The target is a protein-tyrosine-phosphatase from Pseudoxanthomonas.

Target sequence: MKILIVCVGNICRSPMAEAVLRRRLPDGFAISSAGLAARIGDGVHPVAAEVLREQGYAADDHQARQFERAMIDDAELVLTMEQRHSRALMALAPTLRGRLHLLGRWDGQREIRDPCGRPKASFEEAFEQIERAAQLWCARIA

Starting minibinder sequence: QTARESHIEEIEKTIERNAKKLSPEARQVLEDAIKKISETEDEDEMLLTHLFAAEEFRQLQLAQAAKAAQ

All structures and outcomes here come from computational predictions of the binding interface, not from measurements.

The first design was p.Glu55Leu. In the binder's third helix, Glu55 lay against the target's Arg69 and Leu92 and hydrogen-bonded to the Arg69 backbone. Predicted binding fell far below that of the parent, the best design so far. No reliable binding pose emerged, perhaps because leucine offers Arg69 neither a hydrogen bond nor a negative charge.

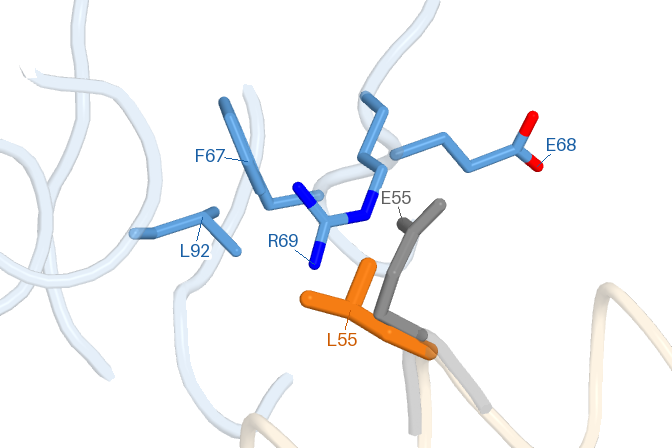
The p.Glu55Leu substitution near the target's Arg69 and Leu92, with the old side chain gray, the new one orange and target residues blue. In every panel, a dashed line is a polar contact in that particular model; the text counts only contacts that most of the models share.

Next came p.Ala54Leu, one position earlier, where alanine rested against the target's Gln66. Its computed affinity was much lower than the parent's. The model could not place it with confidence, which suggests limited room for a larger side chain.

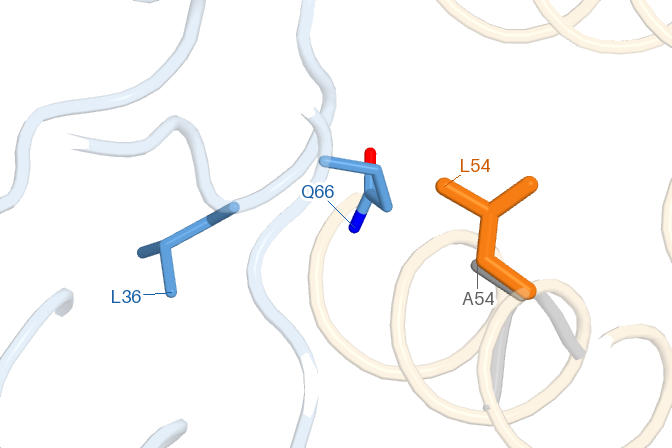
The p.Ala54Leu variant laid onto the parent's pose, with target Leu36 and Gln66.

The substitution p.Lys20Gly removed a loop side chain that had no consistent contact with the target. Predicted binding stayed about level. Glycine made no lasting contact either, so the parent was kept.

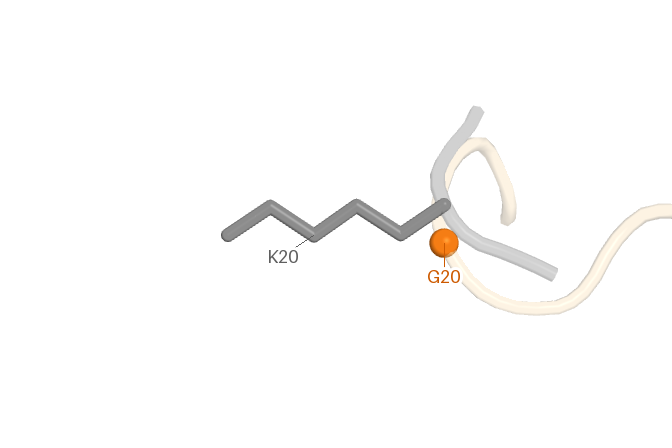
The p.Lys20Gly substitution, with no target residue near enough to draw.

In the third helix, p.Asp44Ser replaced an aspartate that leaned on the target's Arg84 and formed salt bridges with both it and Arg87. This design was predicted to bind far more weakly, and its pose was uncertain. A neutral serine probably cannot stand in for a carboxylate beside these arginines.

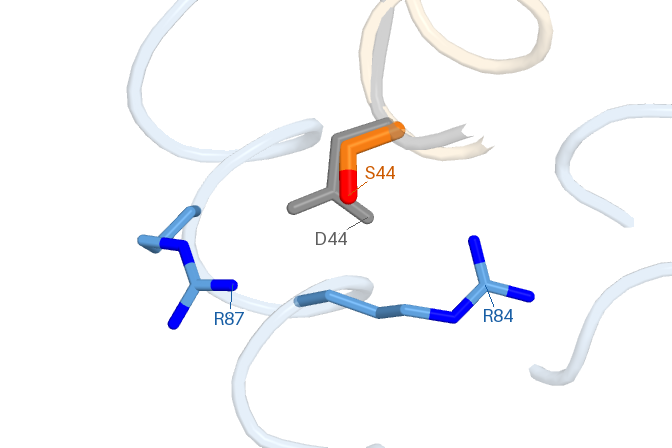
The p.Asp44Ser variant laid onto the parent's pose, with target Arg84 and Arg87.

With p.Leu51Trp, the change fell on a third-helix leucine nestled among the target's Leu36, Phe67, Ala88 and Leu92. The calculation suggested much poorer binding and found no convincing pose. Tryptophan's double ring may be too bulky for this hydrophobic pocket.

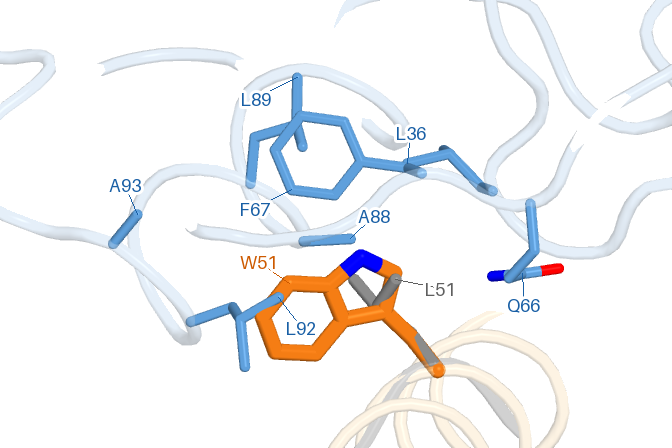
The p.Leu51Trp variant laid onto the parent's pose, with target residues including Leu36, Phe67, Ala88 and Leu92.

One helical turn away, p.Leu47Ile altered a residue that touched the target's Leu36. It was modelled as a worse binder than the parent. Isoleucine still reached Leu36, so the contacts don't explain the drop, though branching close to the backbone may suit this helix less well.

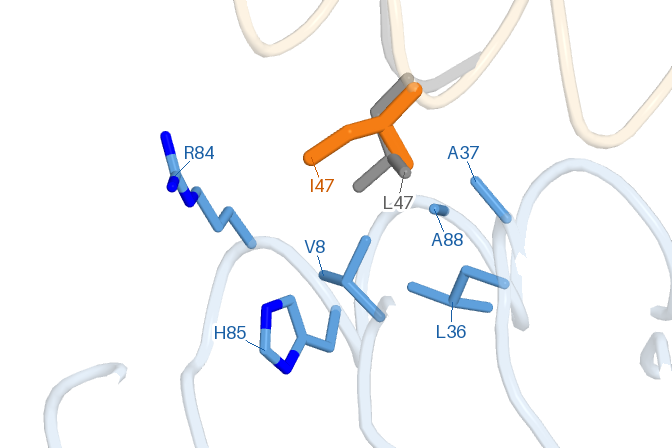
The p.Leu47Ile substitution, with target residues including Val8 and Leu36.

The design p.Leu51Phe returned to the leucine surrounded by the target's Leu36, Phe67, Ala88 and Leu92. It scored far above the parent in predicted binding and became the new parent. Phenylalanine kept those contacts and added the target's Leu89, so a single ring seems to fill the pocket better than leucine without overfilling it.

Elsewhere, the binder's Ser6 gained a hydrogen bond to target Arg39, and its Glu10 settled against target Ile40, bonding to that residue's backbone. The binder also lost the Asp44 salt bridge to Arg87 and the Glu55 hydrogen bond to Arg69.

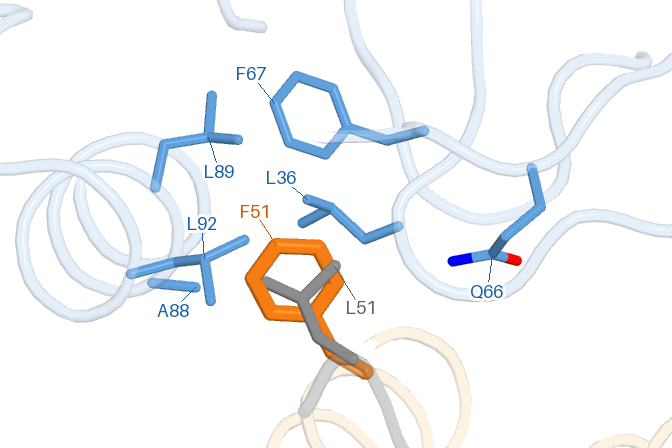
The p.Leu51Phe substitution, with target residues including Leu36, Phe67, Ala88, Leu89 and Leu92.

In the first helix, p.Glu10Ile replaced the glutamate that now touched the target's Ala38, Arg39 and Ile40 and bonded to the Ile40 backbone. Computed affinity rose, and the substitution was carried forward. Isoleucine gave up Ile40 but stayed against Ala38 and Arg39, while the binder's Asp44 regained its bridge to Arg87. A nonpolar side chain may be cheaper to bury against this loop than a charged one.

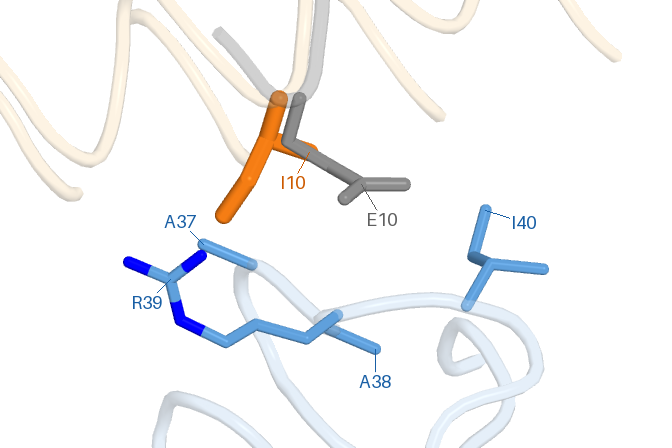
The p.Glu10Ile substitution beside target Ala37, Ala38, Arg39 and Ile40.

At the binder's N-terminus, p.Gln1Trp changed a glutamine that hydrogen-bonded to the target's Arg39. Predicted binding moved downward. Tryptophan lay against Arg39 without that bond, apparently a poor trade.

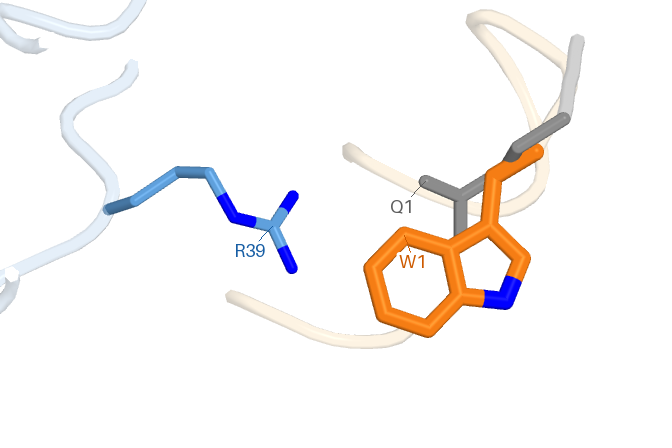
The p.Gln1Trp substitution beside target Arg39.

The substitution p.Ala54Leu was then tried on the current parent, whose alanine still met the target's Gln66. The variant was predicted to be the weaker binder. This time leucine was modelled against Gln66, but the binder's Phe51 lost touch with target Leu89. The extra bulk may keep the ring from seating fully.

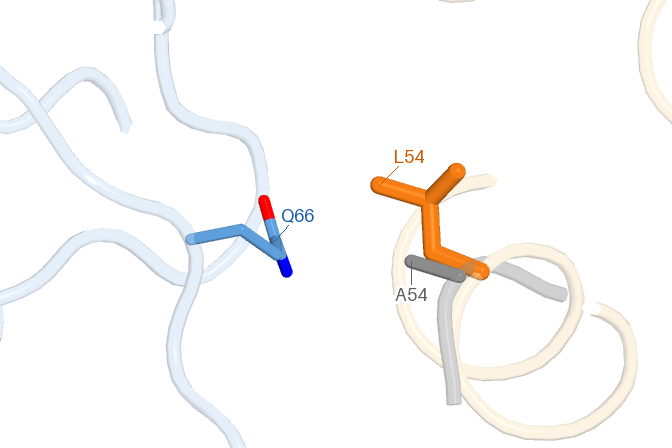
The p.Ala54Leu substitution beside target Gln66.

With p.His50Val, a third-helix histidine resting on the target's Ala37 was exchanged. The model suggested poorer binding. Valine still touched Ala37, but the binder's Ile10 lost target Ala38, hinting that histidine helps seat both helices against this loop.

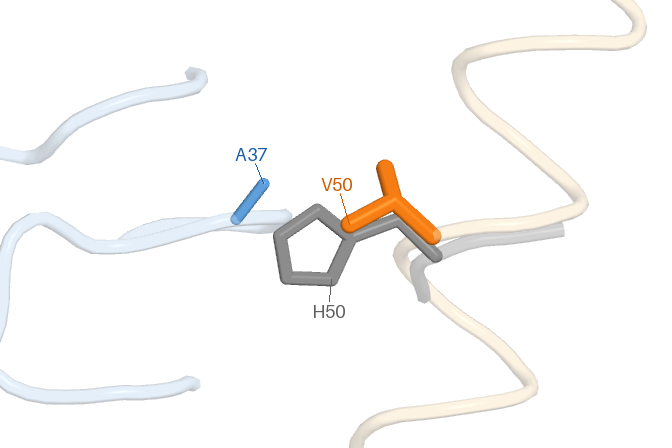
The p.His50Val substitution beside target Ala37.

The design p.Glu55Asp shortened a glutamate whose only remaining partner was the target's Leu92. It was predicted to bind better and became the parent. Aspartate kept Leu92 and formed a salt bridge with target Arg69, probably because the shorter chain positions the charge more favorably. The gain came even though the binder's Asp44 lost its packing against Arg84 and its bridge to Arg87.

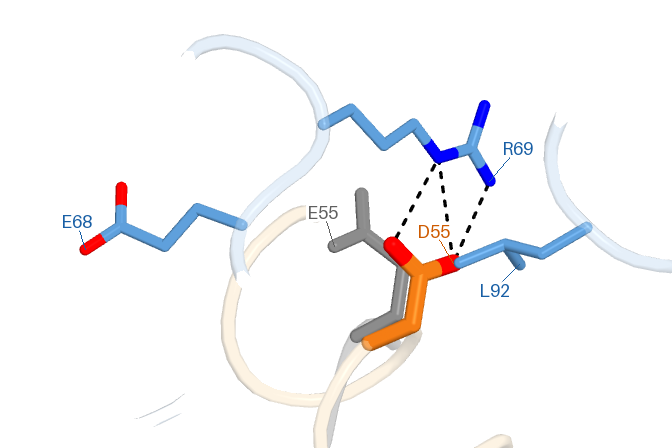
The p.Glu55Asp substitution, with target Glu68, Arg69 and Leu92.

Next, p.Phe51Gln replaced the ring enclosed by the target's Leu36, Phe67, Ala88, Leu89 and Leu92. Its predicted binding ranked below the parent's. Glutamine retained only Leu36, and the binder's Leu47 slipped away from target Val8, although Asp44 recovered its bridge to Arg87. A polar amide likely leaves this greasy pocket poorly filled.

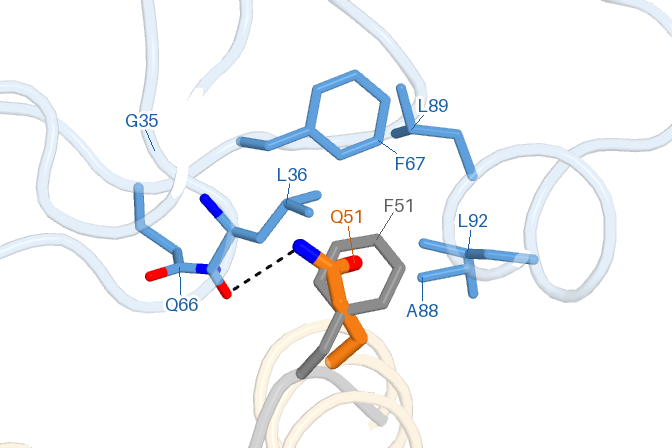
The p.Phe51Gln substitution, with target residues including Leu36, Phe67, Ala88, Leu89 and Leu92.

The substitution p.Leu48Gln changed a third-helix leucine that sat against the target's Ala88. Computed affinity was about the same, and the parent stayed. Glutamine only grazed Ala88, while the binder's Asp44 regained its packing against Arg84 and its bridge to Arg87. Either these changes offset each other or the leucine contributed little.

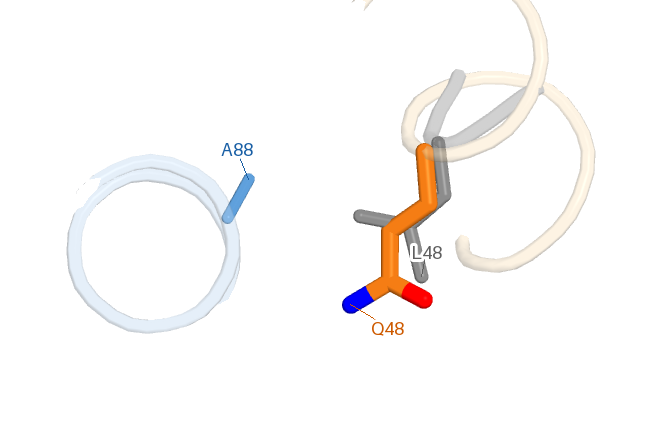
The p.Leu48Gln substitution beside target Ala88.

In p.Leu47Arg, the outgoing leucine touched the target's Val8 and Leu36. Predicted binding dropped steeply, and the model settled on no dependable pose. A long, positively charged side chain is probably unwelcome on this nonpolar patch, especially with the target's Arg84 nearby.

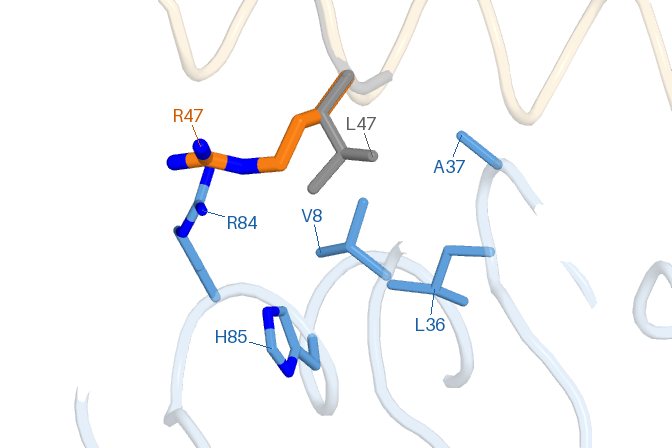
The p.Leu47Arg variant laid onto the parent's pose, with target residues including Val8, Leu36 and Arg84.

Further toward the start of the third helix, p.Glu43Leu replaced a glutamate that just brushed the target's Arg84. It was modelled as a roughly equivalent binder and was not kept. Leucine was equally marginal, suggesting that this position lies too far out to matter much.

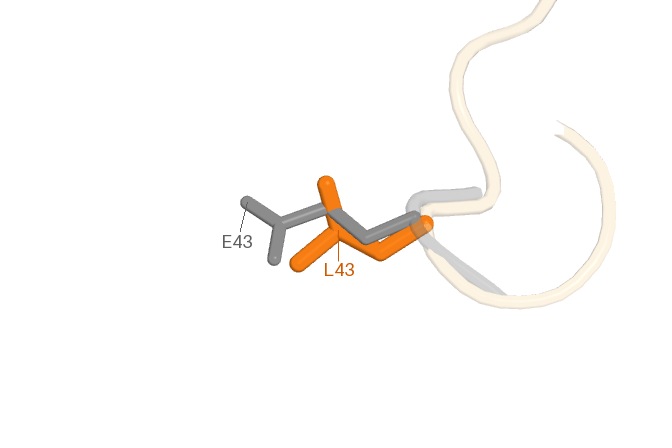
The p.Glu43Leu substitution, with no target residue near enough to draw.

The design p.Leu47Phe revisited the leucine lying on the target's Val8 and Leu36. The prediction suggested poorer binding. Phenylalanine kept both partners and reached the target's His85 and Ala88, but the binder's Phe51 lost target Leu89. The added contacts may have come at the cost of the neighboring ring's fit.

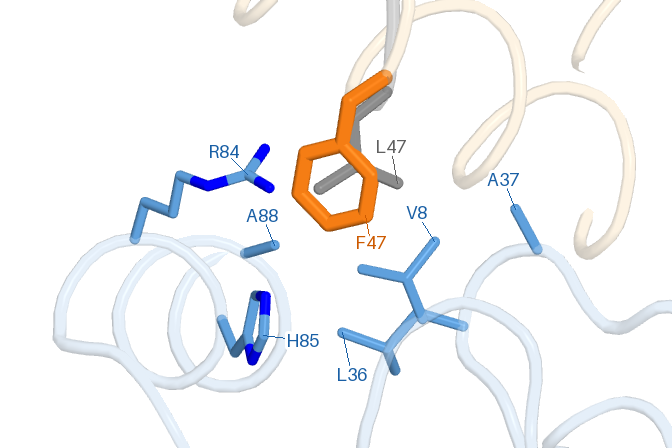
The p.Leu47Phe substitution, with target residues including Val8, Leu36, His85 and Ala88.

The best design overall was p.Glu10Ile/p.Leu51Phe/p.Glu55Asp, which had a confidently modelled interface and was predicted to bind far better than the starting design.

Final sequence: QTARESHIEIIEKTIERNAKKLSPEARQVLEDAIKKISETEDEDEMLLTHFFAADEFRQLQLAQAAKAAQ

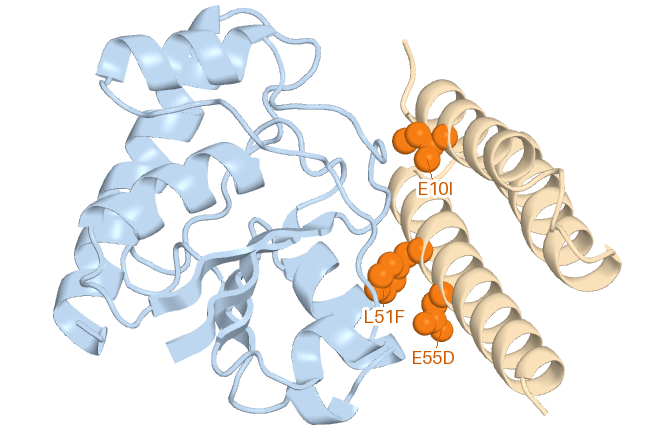
The final complex, with the target pale blue, the binder pale orange and the side chains that differ from the start as orange spheres.

For this target, the predictions favor a binder anchored by its third helix, with phenylalanine at position 51 in the pocket formed by the target's Leu36, Phe67, Ala88, Leu89 and Leu92. Leucine there did less well, as did bulky tryptophan and polar glutamine. Around that anchor, the binder's position 47 preferred leucine to isoleucine, phenylalanine or arginine, position 50 preferred histidine to valine, and position 54 preferred a small alanine to leucine. Added bulk that disturbs the anchor looks best avoided.

The predictions also favor acidic residues on either side, with the binder's Asp44 facing target Arg84 and its Asp55 facing target Arg69. Neutral replacements at these positions were heavily penalized. Against the target's loop around Ala38 and Arg39, they favor isoleucine at binder position 10 and a hydrogen-bonding glutamine at position 1. Binder positions 20, 43 and 48 each tolerated the substitution tried, with little change in predicted binding.